Designing a minibinder for CbpM

This site on the chaperone modulatory protein CbpM, from Saezia sanguinis, is a largely helical surface where leucine, isoleucine and methionine lie among charged side chains. A binder has to cover the oily groups while leaving the charges with water or a partner. The candidate is an 80-residue minibinder that meets the target with two helices.

Target sequence: MNKTTVSATLISTTDPVNADDLAHLCGVQRDWVIRVVEVGILQPMQNTDISQWQFVSQDIARALEARRLEHLLNTNLDAVAMLMELSQEIRRLKSLLQTHGLPY

Starting binder: MSEELKEFKAMYKKAKRRSKMLKEFIDEKKKNAKSEEDEEAIKRLEELYKLAMKLMAKLKILIEKMEEEEEEEEEEEEEN

This is the structural model for those sequences.
């Protein structure tokens, strides 16, 4: 009984959050959330109005990684966006080359 | 041109553009490096750049082989 209840609770923590909630989770201001969307780090589920933006658990993880990189590298979000995209591209290249028998 | 080849070419183009941006970013960070933490960050960025260049070189070889195979197939089909 209790294991099932805890599991359901953990699953429900993936509910969408709005921009203000995301800012609180990352320890940043709402303007920071706007900038991560502008530079393409996040794509909200609704793109028309900031008050209607919704983010899922994957977006929260990406925002936290972006915040970590921003702090670690003492840099701006444009540079962070570039690094996150390149890292994603590298992961795709590794998988593609492995599928075609080319070691990386 | 096949859809797979188009995808590989797009991946190569994106990686090339991002790697150039990374190289410029590394060069800027080197000019402004002030601490051991900055130098460690630069070292990790250089490792990422080297890996990107290595993977891109392998992808380029794959793309060139696929282009040669498609040209040969197209020439044979057009002759018929």
């Amino acid at each position: 009984m209790n294991k099932t209840t805890v599991s359901a609770t953990l699953i429900s923590t993936t509910d969408p959050v709005n921009a203000d909630d995301l800012a609180h989770l990352c320890g940043v201001q709402r303007d920071w959330v706007i900038r991560v969307v502008e530079v393409g780090i996040l794509q909200p589920m609704q793109n028309t109005d900031i008050s209607q933006w919704q983010f899922v658990s994957q977006d929260i993880a990406r925002a936290l990684e972006a915040r970590r990189l921003e702090h670690l590298l003492n840099t701006n979000l444009d540079a962070v966006a570039m690094l996150m995209e390149l890292s994603q591209e590298i992961r795709r290249l590794k998988s593609l080359l492995q599928t075609h028998g080319l070691p990386y | 041109m096949s859809e797979e080849l188009k995808e590989f070419k797009a991946m190569y183009k994106k990686a090339k553009r991002r790697s150039k941006m990374l190289k410029e970013f590394i060069d800027e960070k080197k000019k402004n490096a002030k601490s051991e933490e900055d130098e460690e960050a630069i070292k990790r960025l250089e490792e990422l750049y080297k890996l990107a260049m290595k993977l891109m070189a392998k992808l380029k070889i794959l793309i060139e082989k696929m282009e040669e195979e498609e040209e040969e197939e197209e020439e044979e089909e057009e002759e018929n």

All structures and binding effects here are computed, not measured, and may be mistaken. Each variant makes replacements in the parent sequence, meaning the best binder design so far.

1. Binder E37, in helix 2, has no lasting target contact, while K58 lies against target L97, P103 and Y104 and hydrogen-bonds to the P103 backbone. Is binding lost with E37K and K58Q?

Result: No, a gain is predicted, and both replacements are kept. K37 hydrogen-bonds to the backbone of target H71 and touches N74, while Q58 retains only L97. Binder K29 and D38 gain hydrogen bonds to target N74. Better anchoring there may explain the gain, though neither replacement is tested alone.

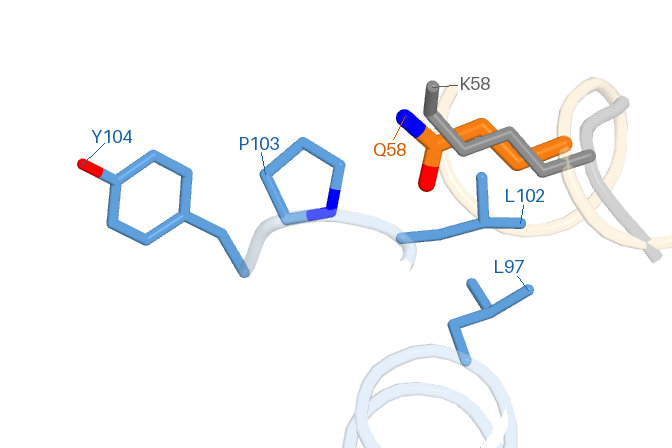
K58Q with target L97, L102, P103 and Y104, showing the old side chain in gray, the new one in orange and target residues in blue. In every panel, a dashed line is a polar contact in that particular model; a bond that most other predictions lack is treated as absent in the text.

2. In helix 1, binder L22 touches target L86, and F25 touches A79 and M82; in helix 2, R44 meets target L72 and L73. How does the L22M, F25W, R44L variant stack up against the parent sequence?

Result: Far behind in predicted binding, so the parent stays. No reliable bound structure emerges. Tryptophan may crowd the interface, but any of these replacements could be responsible.

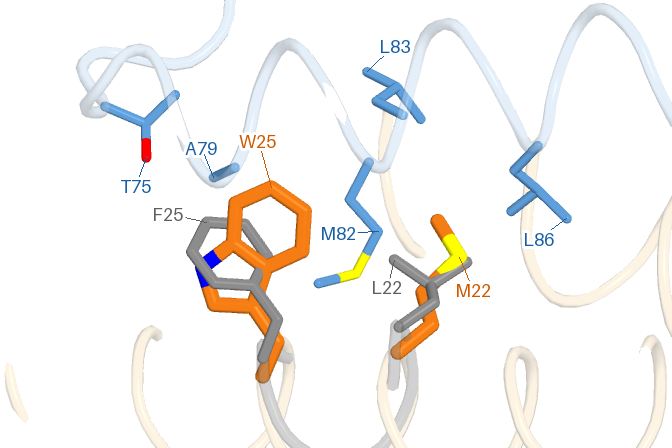
F25W and L22M with target T75, A79, M82, L83 and L86.

3. Binder K29, in helix 1, hydrogen-bonds to the backbone of target L73 and N74. In which direction, if any, does K29Y move binding?

Result: Sharply downward in the prediction, and lysine stays. Y29 rests against target L73, but the backbone bonds disappear, as do the hydrogen bonds from binder K37 and D38. Binder R44 also sits near the like charge of target R68. The ring probably cannot replace a flexible amine that reaches backbone carbonyls.

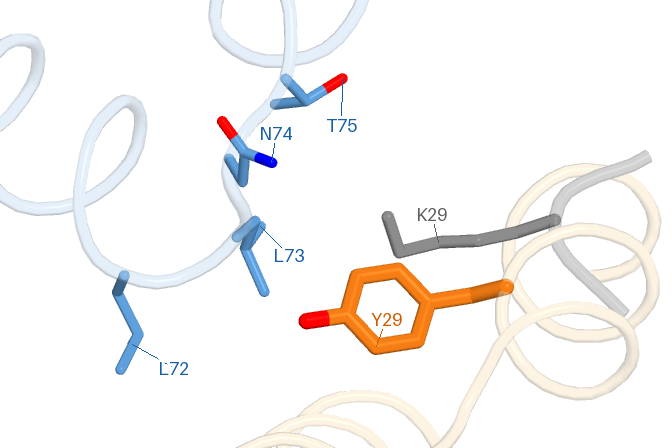
K29Y with target L72, L73, N74 and T75.

4. Binder R18, in helix 1, forms salt bridges with target E85 and E89. Is binding diminished in the R18L variant?

Result: No, it is predicted to be enhanced, and R18L joins the parent sequence. L18 packs against target E85 and L86, while binder K14 takes over the salt bridges. The design seems to gain nonpolar packing while keeping its charge pairing, which may outweigh the contacts it loses at target N74.

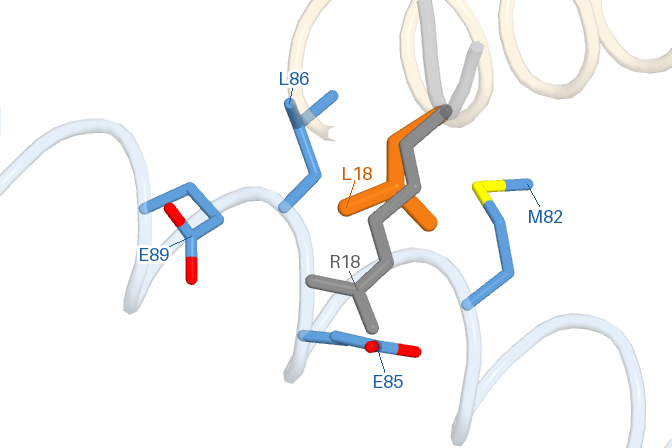
R18L with target M82, E85, L86 and E89.

5. Binder L22 sits in helix 1 against target L86. Briefly, what does L22I do to binding?

Result: It severely impairs predicted binding, so leucine stays. The complex is too uncertain for contacts to explain why. Isoleucine matches leucine in size but branches closer to the backbone, which suggests that shape or helix preference matters here.

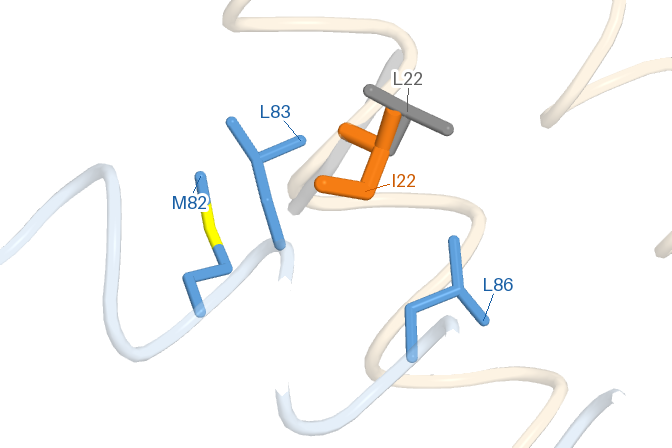
L22I with target M82, L83 and L86.

6. Binder M21, in helix 1, touches target M82, and L55, in helix 2, nestles among target I90, L93, K94, L97 and Y104. Would M21L with L55V hurt how the binder sticks?

Result: Yes, it is predicted to hurt badly, and neither is kept. L21 still meets M82, but V55 reaches only I90 and L93. The shorter valine is the likelier cause, although the pair leaves that unproven.

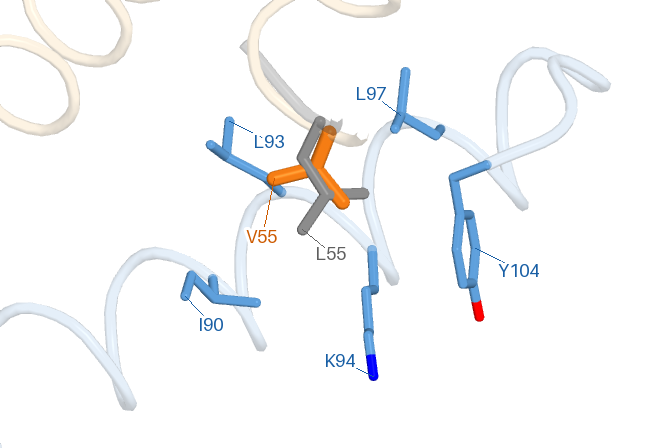
L55V with target I90, L93, K94, L97 and Y104.

7. Along binder helix 2, L48 contacts target L86 and I90, K54 contacts Y104, and L59 contacts L93. Is binding lost with L48W, K54M and L59V?

Result: No, modelled binding is about preserved, and the parent stays. W48 shifts to target L83 and S87, M54 only grazes Y104, and V59 adds L97 as binder L55 loses it. Contacts with target N74 return, so gains and losses may cancel.

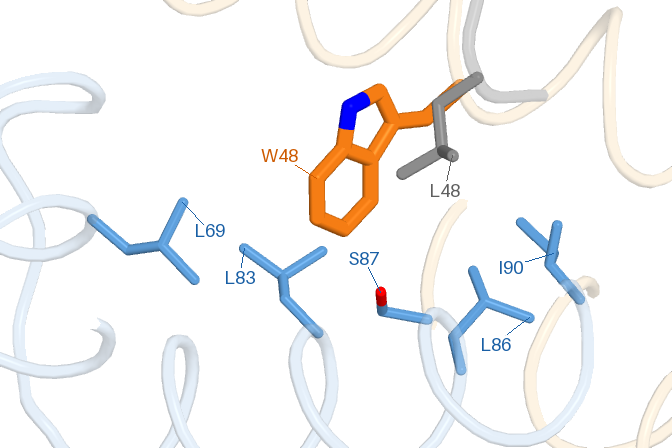
L48W with target L69, L83, L86, S87 and I90.

8. Binder L55 still lies among target I90, L93, K94, L97 and Y104. How does L55M alone compare with the parent sequence on binding?

Result: Behind it, by prediction, so L55 remains. Methionine touches the same residues, and the contacts therefore do not explain the decline. Its flexible, unbranched chain may fit less snugly or cost more to hold still.

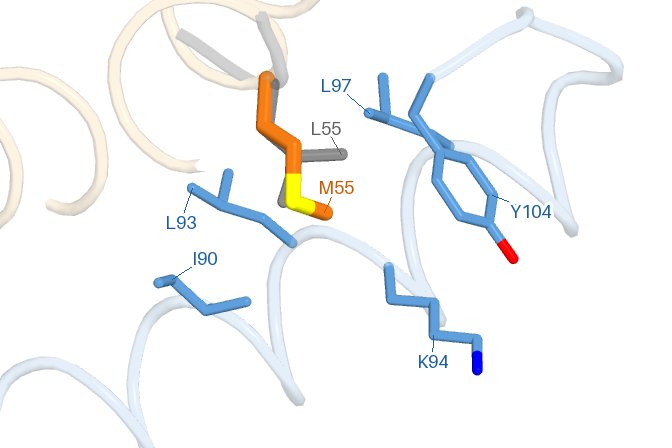
L55M with target I90, L93, K94, L97 and Y104.

9. Binder L45, in helix 2, meets target L73 and L83, while L55 occupies its patch around target I90 and L93. Which way, if at all, does binding move with L45I and L55I?

Result: Steeply downward in the prediction, and both are dropped. The binder cannot be placed on the target with confidence. Branching near the backbone may again disturb packing, at either position or both.

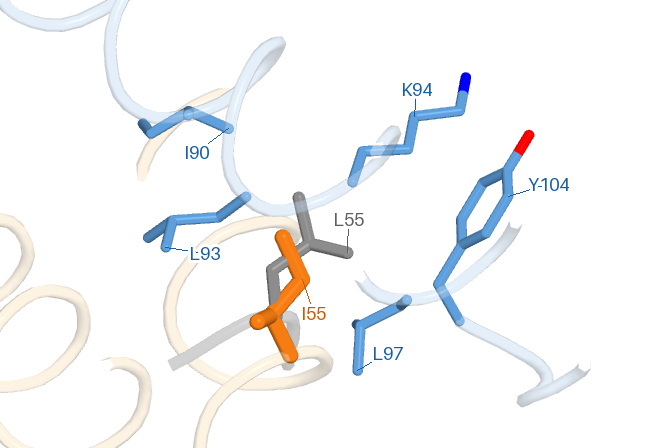
L55I with target I90, L93, K94, L97 and Y104.

10. Binder F8, early in helix 1, lays its ring against target L96 and H100. Is binding diminished in the F8A variant?

Result: No, computed binding is enhanced, and F8A is carried forward. A8 scarcely reaches target L96, which binder L62 now contacts, while binder L51 and A52 lose target I90. Removing the ring may let the helices settle differently, but the contacts offer no clear explanation.

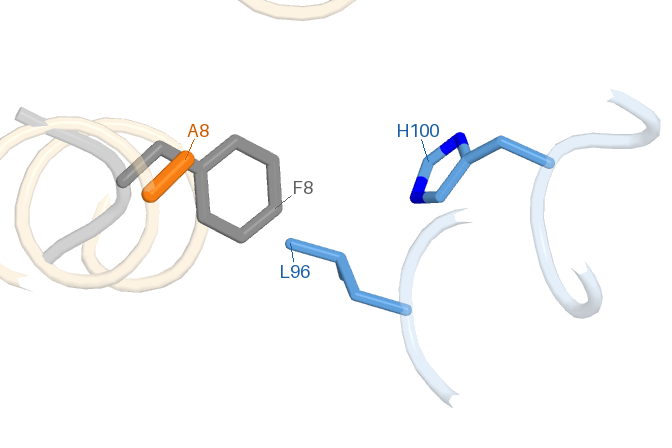
F8A with target L96 and H100.

11. In helix 2, binder Q58 touches target L97, and L59 touches target L93. Briefly, what do Q58H and L59F do to binding?

Result: They are predicted to impair it greatly, and the parent stays. There is no dependable bound arrangement to inspect. Adjacent rings may be too bulky here, though their separate effects are unknown.

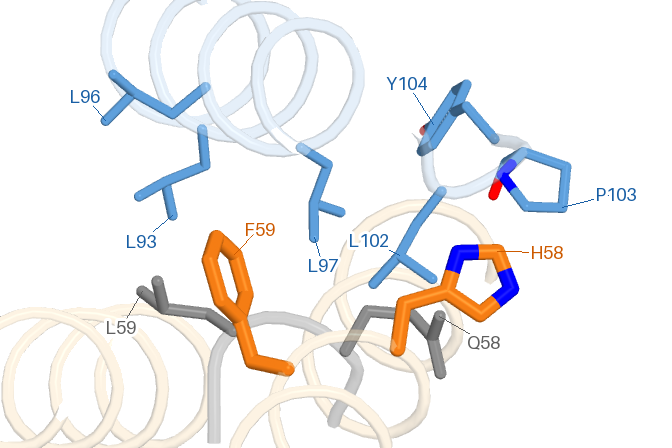
Q58H and L59F with target L93, L96, L97, L102, P103 and Y104.

12. Binder R17, in helix 1, forms a salt bridge with target E85, K29 bonds to the target L73 backbone, and L55 contacts target I90, L93, K94 and Y104. Would R17I, K29Q and L55T hurt binding?

Result: Yes, they are expected to hurt, and none is kept. I17 has no lasting contact, Q29 only brushes target L73 and T75, and T55 retains just L93. Lost charge pairing, hydrogen bonding and packing could each contribute.

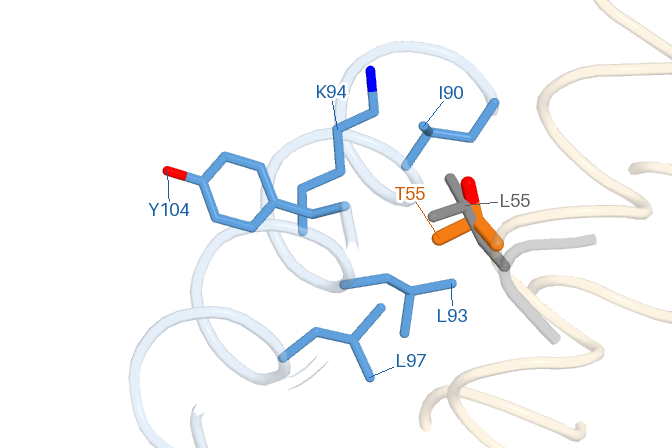
L55T with target I90, L93, K94, L97 and Y104.

13. Binder K20, in helix 1, makes no consistent target contact, and M66, in helix 2, only skims target H100. Is binding lost with K20R and M66L?

Result: No, predicted binding is essentially preserved, and the parent stays. R20 remains unengaged and L66 still skims H100, so these conservative replacements probably lie too far out to matter.

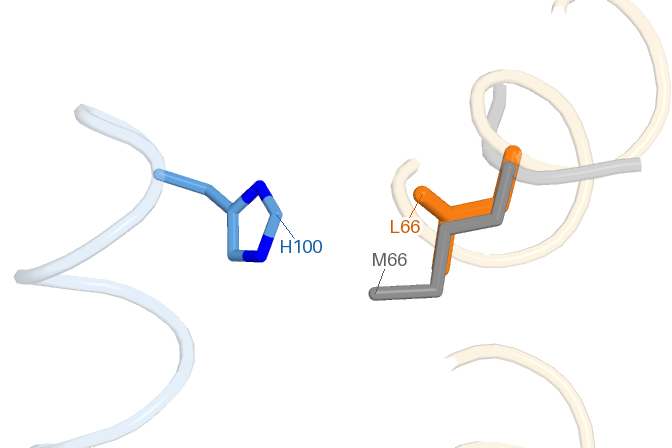
M66L with target H100.

14. Binder K14, in helix 1, pairs with target E85 and E89 near the like charge of R92. In helix 2, A41 touches target L73, and L55 meets I90, L93, K94 and Y104. How does the K14H, A41W, L55E variant stack up against the parent sequence?

Result: Behind it in computed binding, so it is set aside. H14 trades the salt bridges for hydrogen bonds, W41 adds target L72, and E55 loses I90. Binder R17 also loses its bridge to E85. Weaker charge pairing and a carboxylate among oily residues are both plausible causes.

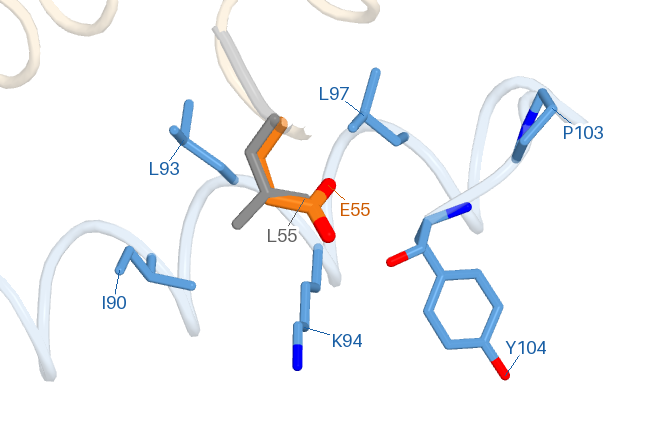
L55E with target I90, L93, K94, L97, P103 and Y104.

15. Binder A41 presents its methyl group to target L73. In which direction, if any, does A41L change binding?

Result: No clear change is predicted, and alanine stays. L41 reaches target L72 as well as L73, but binder R17, K37 and L45 lose contacts with target E85, H71 and L83, respectively. These losses may offset the added packing.

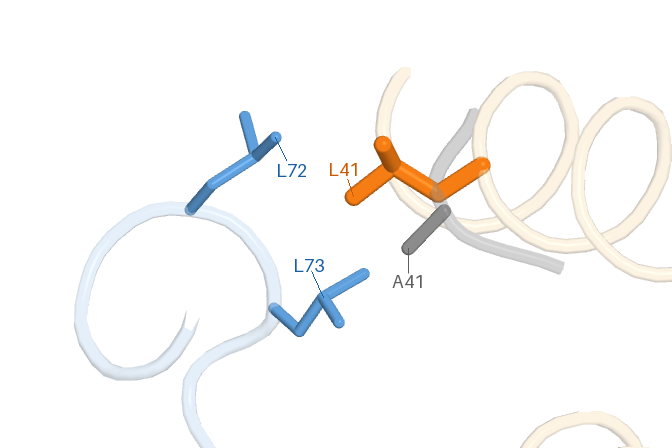
A41L with target L72 and L73.

16. Binder M21 touches target M82, F25 covers target T75, A79 and M82, and L59 meets target L93. Is binding diminished with M21Q, F25L and L59V?

Result: No, it is predicted to be enhanced, and all are kept. Q21 retains M82, L25 contacts A79, M82 and L83, and V59 reaches L93, L96 and L97. Smaller nonpolar side chains may let both helices seat better. No replacement earns sole credit, and L59V also appears in variant 7, which comes out level.

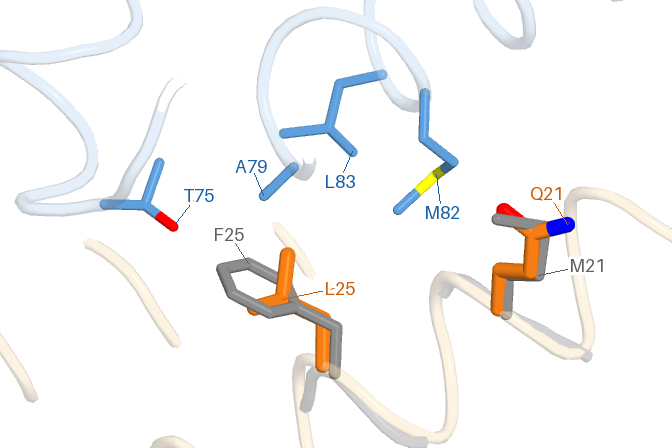
F25L and M21Q with target T75, A79, M82 and L83.

Variant 16 is the best design overall, carrying F8A, R18L, M21Q, F25L, E37K, K58Q and L59V. Its predicted binding is far better than that of the starting binder, and its interface is modelled with confidence.

Final binder: MSEELKEAKAMYKKAKRLSKQLKELIDEKKKNAKSEKDEEAIKRLEELYKLAMKLMAQVKILIEKMEEEEEEEEEEEEEN

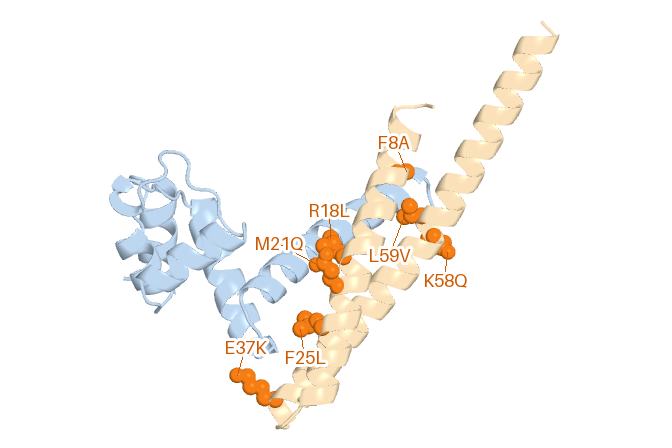
The whole final complex, with the target pale blue, the binder pale orange and side chains that differ from the start as orange spheres.

The predictions favor a leucine-rich binder face. Binder L18, L22 and L25 cover the target helix around M82 and L86, while L45, L48, L55, V59 and L62 follow the target from L73 to L102. Leucine is best supported at binder positions 18, 22 and 55, where single replacements test it. Smaller side chains suit some positions: alanine at 8 and, as part of a combined change, leucine at 25 and valine at 59.

Around that face, the predictions favor polar partners: binder K14 for target E85 and E89, and binder K29, K37 and D38 for the stretch from target H71 to N74. They disfavor isoleucine at binder position 22, tyrosine at 29 and methionine at 55, and every combined variant that replaces L55 also falls behind. Added bulk brings no predicted gain in the variants at 41 and 48, and tryptophan at 25 or rings at 58 and 59 look risky, although that evidence comes from combined replacements.